The target was a thioesterase from a Rhodospirillaceae bacterium.

Target sequence: MIEQKPIKVDLGMRVEPEWIDYNGHMNVAYYLLAFDKVVDEFNNKLGLGPNYKKDTNKTTFALESHIVWIKEMLLGERINFTIQLLDHDKKRIHLFITMLHNEGNIEVATYEVLSMHIDLTTKKSCAFPEKIQKKIETIMNNQRNINRPKLSGSKIAIRRQKFSN

Starting nanobody (VHH) sequence, numbered sequentially along the chain: EVKLVESGGGLVQPGGSLRLSCAASGSISSFDYVGWYRQTPGKQRDLVADITSRGYTDYGDSVKGRFTISRDNTKNTVYLQMNSLKPEDTAVYYCYGTEQFFLDYWGQGTQVTVSS

All structures and effects on binding were predicted by computation, and none was measured experimentally.

The first mutant, Gly55→Glu in the binder's CDR2, showed a loss of predicted affinity against the starting design, which remained the reference, meaning the best design so far. Both residues only grazed target Asp10, but the neighbouring binder Tyr56 stopped packing against that aspartate. A new carboxylate near an acidic target residue may have unsettled the loop.

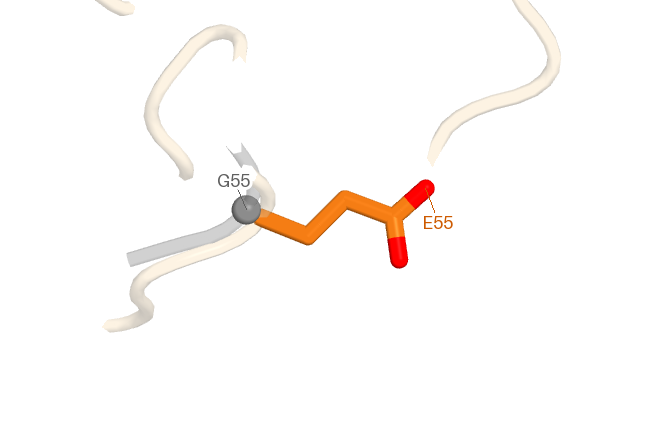
Gly55→Glu is shown with the old residue in gray and the new in orange; target residues, blue in other close-ups, are too distant to be drawn. Here and below, any dashes link polar atoms that lie close in one sampled model; only those that persist from model to model count as bonds in the text.

All told, the Asp50→Pro mutant was predicted to bind the target far more weakly. Binder Asp50, in CDR2, had formed a salt bridge with target Lys8, and with proline the complex could not be modelled reliably. Loss of the charge and proline's restriction of the backbone were both plausible causes.

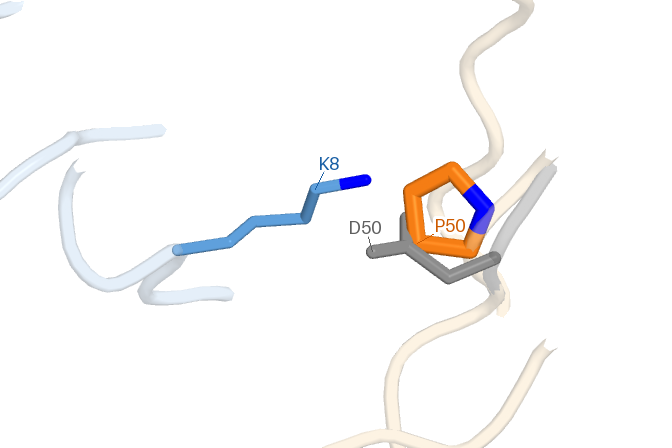
Asp50→Pro is laid onto the reference pose beside target Lys8.

After Gln100→Asp in CDR3, the predicted affinity was higher, and this mutant became the reference. The glutamine had scarcely reached target Lys45, whereas the aspartate lay against this helical residue and formed a salt bridge with it. The gain probably came from pairing the lysine with an opposite charge.

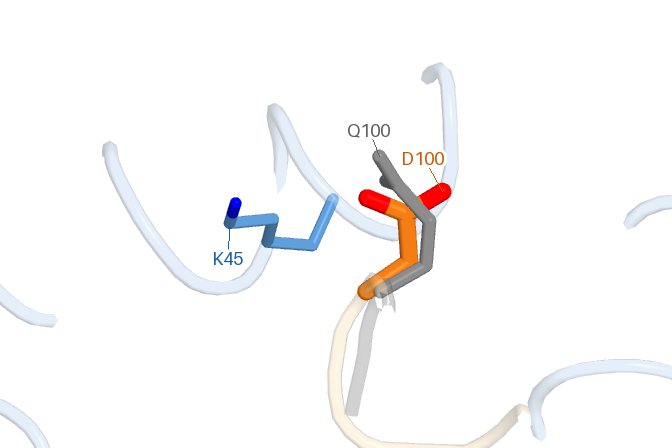
Gln100→Asp is shown with target Lys45.

The Asp50→Tyr mutant gave a large loss of predicted affinity. Again the acid that had paired with target Lys8 was removed, and again no dependable binding arrangement emerged. Since tyrosine does not constrain the backbone as proline does, the missing charge seemed a common cause, although the ring's bulk may have added to it.

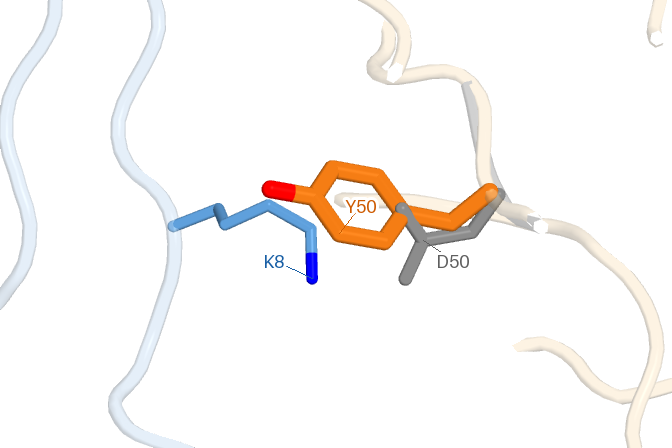
Asp50→Tyr is superimposed on the reference pose, with target Lys8.

Overall, the mutant combining Asp100→Tyr, Phe101→Leu and Phe102→Leu was expected to bind far more weakly. The salt bridge from binder position 100 disappeared, and its tyrosine took over target Ile7, Glu41, Phe42 and Lys45, most of the patch previously covered by binder Phe101. The new Leu101 kept target Ile7 but otherwise shifted to Asn142 and Gln143, while binder Leu102 retained its predecessor's contacts. CDR3 thus appeared to have rearranged, though no single replacement could be blamed.

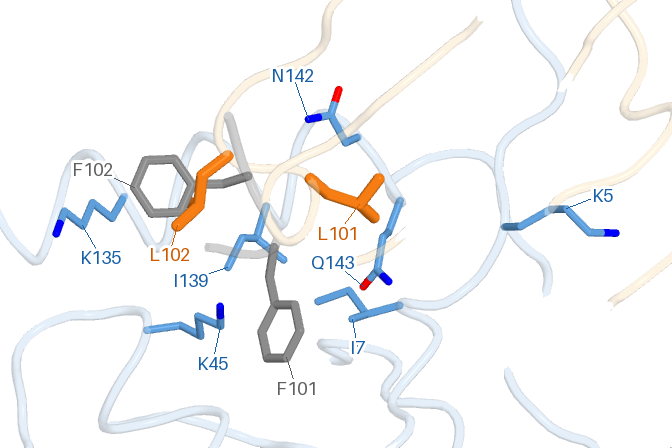
Phe101→Leu and Phe102→Leu are shown among target residues including Ile7, Lys45, Lys135, Ile139 and Asn142.

After Asp50→Thr, the computed affinity was lower. Threonine still rested against target Lys8 but could not form the salt bridge, and binder Phe102 also lost contact with target Ile139. Together with the proline and tyrosine results, this suggested that touching the lysine was no substitute for complementing its charge.

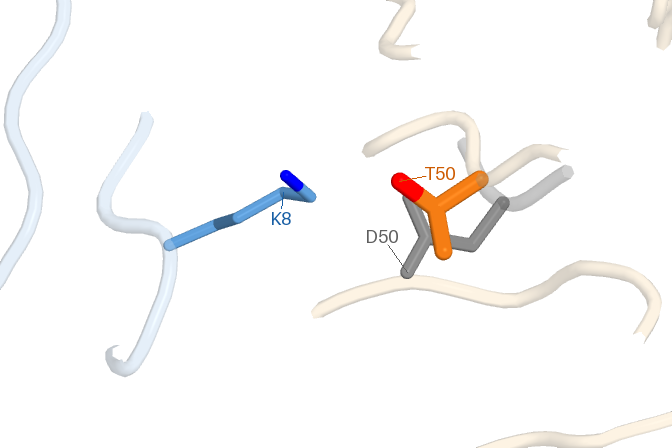
Asp50→Thr is shown with target Lys8.

Pairing Tyr33→Ala in CDR1 with Arg54→Lys in CDR2 produced a loss of predicted affinity. Binder Tyr33 had leaned on target Lys8, whereas alanine made no lasting contact. Binder Lys54 stayed against target Asp10 and Leu11 and reached Gly12, but lacked the arginine's hydrogen bond to the Asp10 backbone. Either the missing ring or the missing bond could have been responsible.

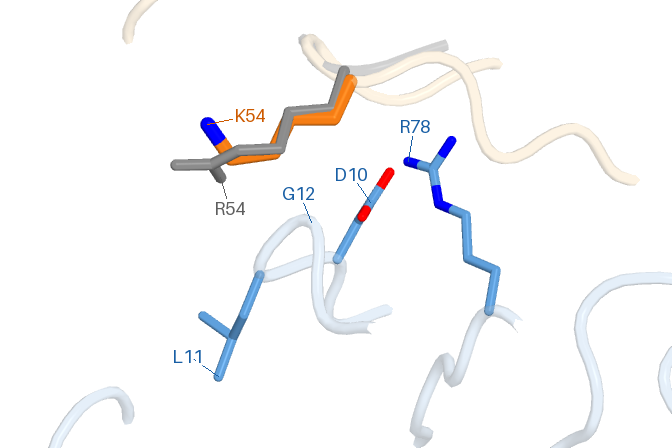
Arg54→Lys is shown with target Asp10, Leu11, Gly12 and Arg78.

Taken together, Asp32→Gln and Tyr56→His were predicted to weaken binding greatly. In CDR1, glutamine removed a like-charge approach to target Glu41 but also gave up a salt bridge with target Lys45. In CDR2, histidine hydrogen-bonded to target Asn80, Asn102 and Asn105, yet lost the tyrosine's packing against Asp10 and Asn105. The added hydrogen bonds apparently did not repay the combined losses.

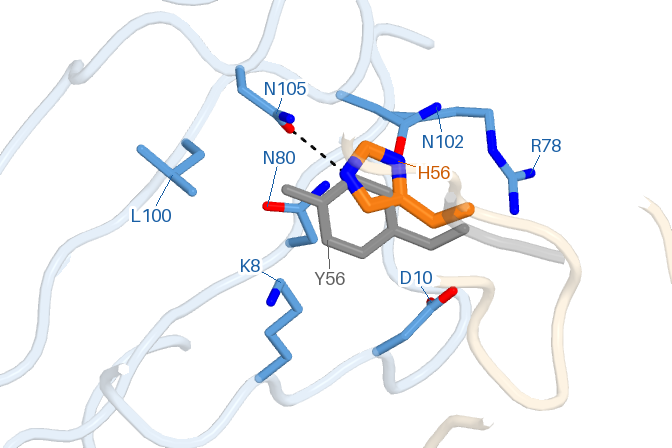
Tyr56→His is shown among target residues including Asp10, Asn80, Asn102 and Asn105.

After Thr52→Arg, Gly55→Tyr and Phe101→Leu, the predicted affinity was far lower. In the reference, binder Thr52 had hydrogen-bonded to target Asp10, and binder Phe101 had covered a patch including target Ile7, Val9 and Phe42. The mutant could not be placed on the target with confidence, so crowding in CDR2 and poorer filling of that patch remained conjectures.

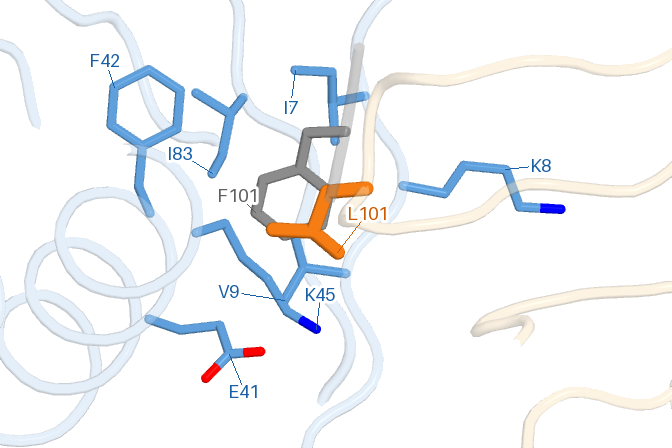
Phe101→Leu is shown among target residues including Ile7, Val9, Glu41, Phe42 and Lys45.

The Asp100→Arg mutant lost predicted affinity. Arginine still lay along target Lys45, but the salt bridge was gone and its positive charge came close to target Lys135. New contacts from binder Phe102 to target Leu46 and from binder Asp104 to target Asn142 did not compensate. A site near two lysines probably disfavoured a basic side chain.

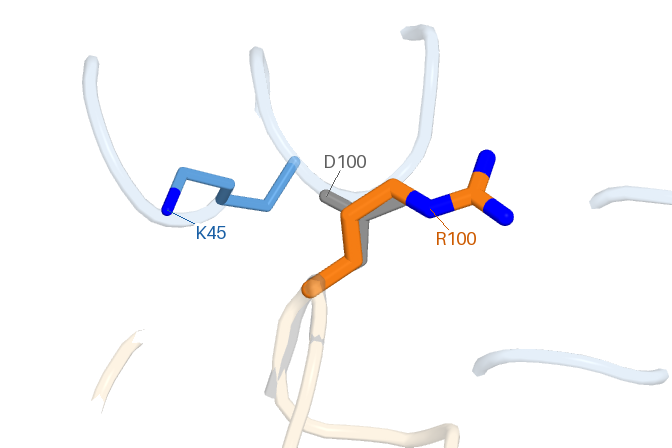
Asp100→Arg is shown with target Lys45.

All told, the mutant carrying Thr52→Asp, Tyr56→Trp and Asp100→Glu was modelled as binding far more weakly. Binder Asp52 exchanged a hydrogen bond to target Asp10 for a close approach of like charges, and binder Glu100, although still acidic, hardly met target Lys45. The tryptophan gained contacts with target Lys8 and Leu100, while binder Asp58 lost its salt bridge to that lysine. Poorer charge pairing was a likely explanation, but the three effects could not be separated.

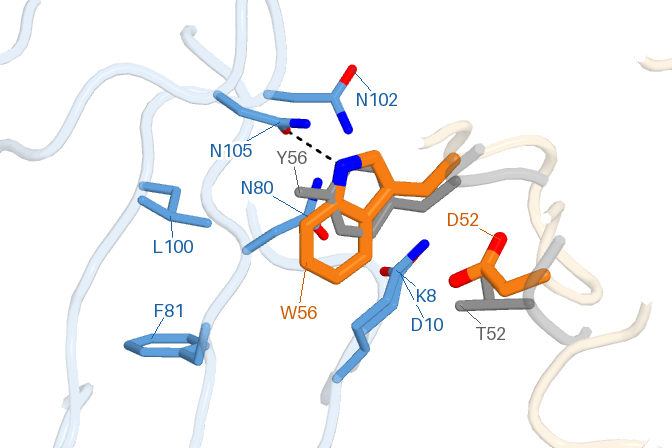
Tyr56→Trp and Thr52→Asp are shown among target residues including Lys8, Asp10, Asn80, Leu100 and Asn105.

After Arg54→Asn, Phe102→Leu and Asp104→Asn, the predicted affinity was higher, and all three joined Asp100 in the new reference. Binder Asn54 kept the hydrogen bond to the backbone of target Asp10, leaving target Leu11 and Arg78 and touching Gly12. Binder Leu102 sat against target Lys135, Thr138 and Ile139 as phenylalanine had, and binder position 104 still only brushed target Asn142. Binder Asp32 was no longer close to target Glu41, but the contacts did not clearly explain the gain.

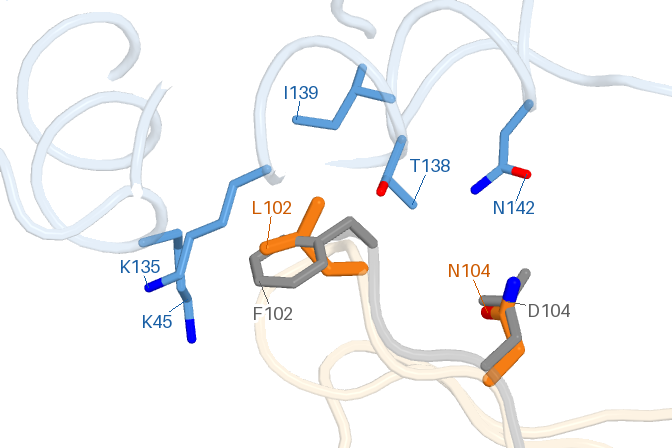
Phe102→Leu and Asp104→Asn are shown with target Lys45, Lys135, Thr138, Ile139 and Asn142.

The Asn54→Asp mutant showed a large loss of predicted affinity. The asparagine had hydrogen-bonded to the backbone of target Asp10, whereas aspartate yielded no trustworthy model of the complex. Because the two side chains are nearly identical in size, the likely cause was chemical: a hydrogen-bond donor had become a negative charge beside a target acid.

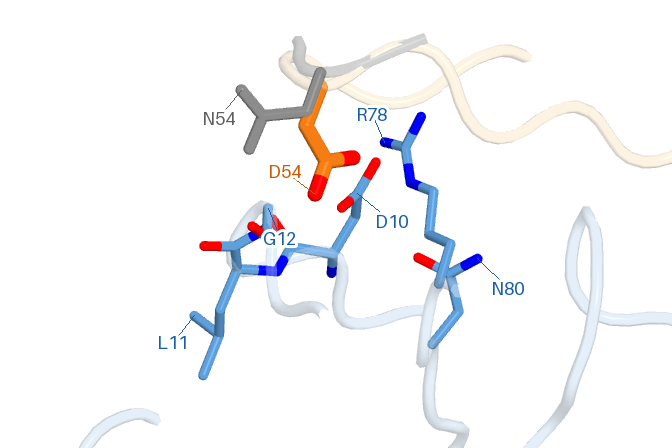
Asn54→Asp is laid onto the reference pose, with target Asp10, Leu11, Gly12, Arg78 and Asn80.

On balance, the mutant with Tyr56→Trp and Thr98→Asn was predicted to bind more strongly, and it became the reference. Like the tyrosine, tryptophan contacted target Asp10 and Asn80, but it left Glu103 and Gly104 to spread across Lys8, Phe81, Leu100 and Asn105, hydrogen-bonding to the last. This broader coverage of the target's strands may have outweighed the loss of the salt bridge between binder Asp58 and target Lys8. Binder position 98 made no steady contact before or after, although an indirect contribution could not be excluded.

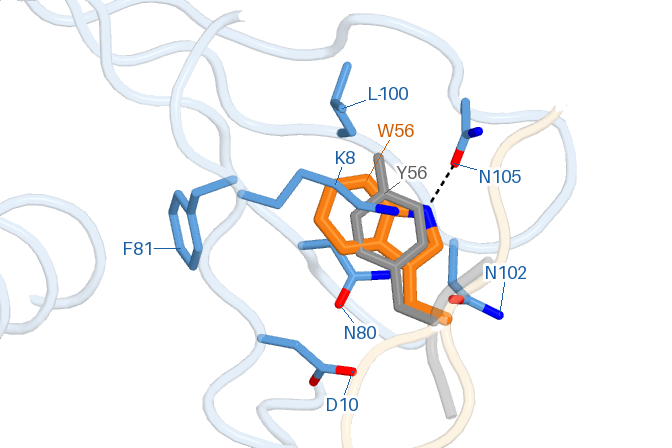
Tyr56→Trp is shown among target residues including Lys8, Asp10, Asn80, Phe81, Leu100 and Asn105.

After Asn54→Trp, Gly55→Lys and Phe101→Met, the expected affinity was lower. Binder Trp54 lay over target Asp10, Leu11 and Gly12 without the asparagine's hydrogen bonds, and binder Lys55 formed no salt bridge with the nearby aspartate. Methionine kept most of the phenylalanine's patch but missed target Val9. Either loss may have mattered, despite a new hydrogen bond from binder Tyr33 to the backbone of target Lys8.

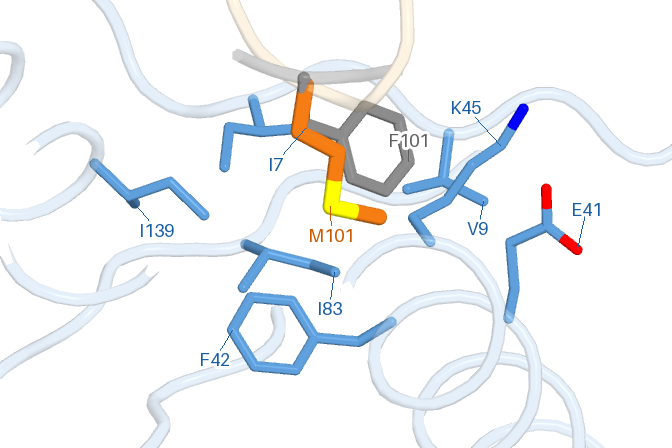
Phe101→Met is shown among target residues including Ile7, Val9, Glu41, Phe42 and Lys45.

Combining Asp50→Gln, Trp56→Tyr and Leu102→Gln brought a large loss of computed affinity. Binder Gln50 lost the salt bridge and only skimmed target Lys8, and the tyrosine no longer reached target Phe81 or Leu100. Binder Gln102 preserved the leucine's contacts and added a backbone hydrogen bond to target Asn142. The result agreed with the earlier replacements of binder Asp50, without isolating that position.

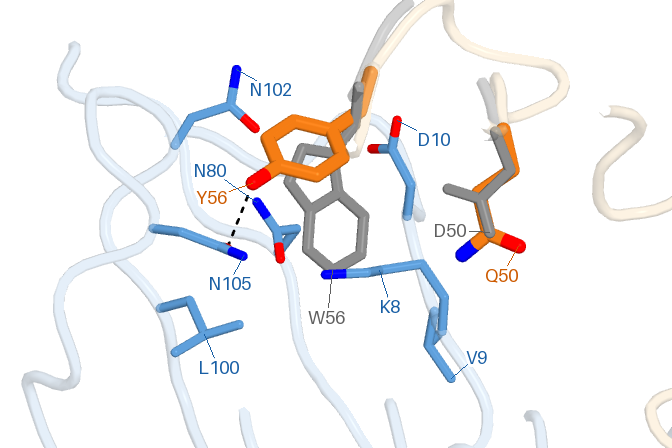
Trp56→Tyr and Asp50→Gln are shown among target residues including Lys8, Asp10, Asn80 and Asn105.

Altogether, the mutant with Asn54→Ser, Asp100→Asn and Leu102→Tyr was predicted to bind about as strongly as the reference, which was retained. Serine gave up the hydrogen bonds to target Asp10, and binder Asn100 touched target Lys45 without a salt bridge. The tyrosine kept the leucine's contacts and added target Leu46, which may have offset those losses.

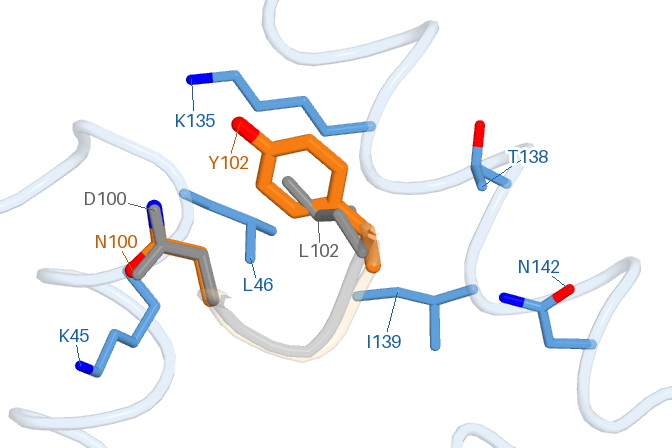
Leu102→Tyr and Asp100→Asn are shown with target Lys45, Leu46, Lys135, Thr138, Ile139 and Asn142.

The best design overall therefore carried Arg54→Asn, Tyr56→Trp, Thr98→Asn, Gln100→Asp, Phe102→Leu and Asp104→Asn, and was predicted to bind far more strongly than the starting nanobody.

Final sequence: EVKLVESGGGLVQPGGSLRLSCAASGSISSFDYVGWYRQTPGKQRDLVADITSNGWTDYGDSVKGRFTISRDNTKNTVYLQMNSLKPEDTAVYYCYGNEDFLLNYWGQGTQVTVSS

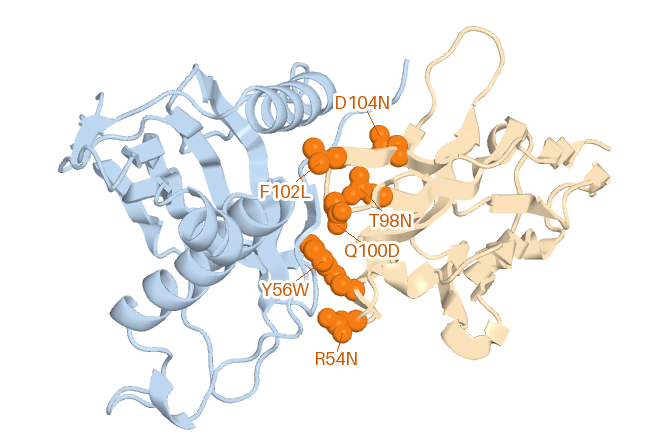
The final complex is shown with the target in pale blue, the binder in pale orange and the side chains that differ from the start as orange spheres.

The predictions favoured a binder that met the target's lysines with aspartates. The clearest case was binder Asp50 opposite target Lys8, since every mutant that replaced it fared worse. Binder Asp100 and Asp32 both paired with target Lys45, although only Asp100 was tested alone, and asparagine was tolerated there in one combination. Around target Asp10, the preference was for neutral hydrogen-bonding side chains, namely binder Thr52 and Asn54.

Aromatic residues were favoured at binder position 56, where tryptophan covered the target's strands, and at 101, where phenylalanine met target Ile7, Val9 and Phe42. These preferences, like that for binder Tyr33, rested on combined replacements. Binder position 102 seemed more permissive, with leucine, phenylalanine or tyrosine lying against the target helix from Lys135 to Ile139. Framework residues Tyr37, Gln44, Arg45, Leu47 and Trp106 held the target's N-terminal segment but were never varied. The predictions argued chiefly against removing binder Asp50, placing a positive charge at 100, giving up the ring at 101, or introducing acids at 52, 54 or 55 near target Asp10.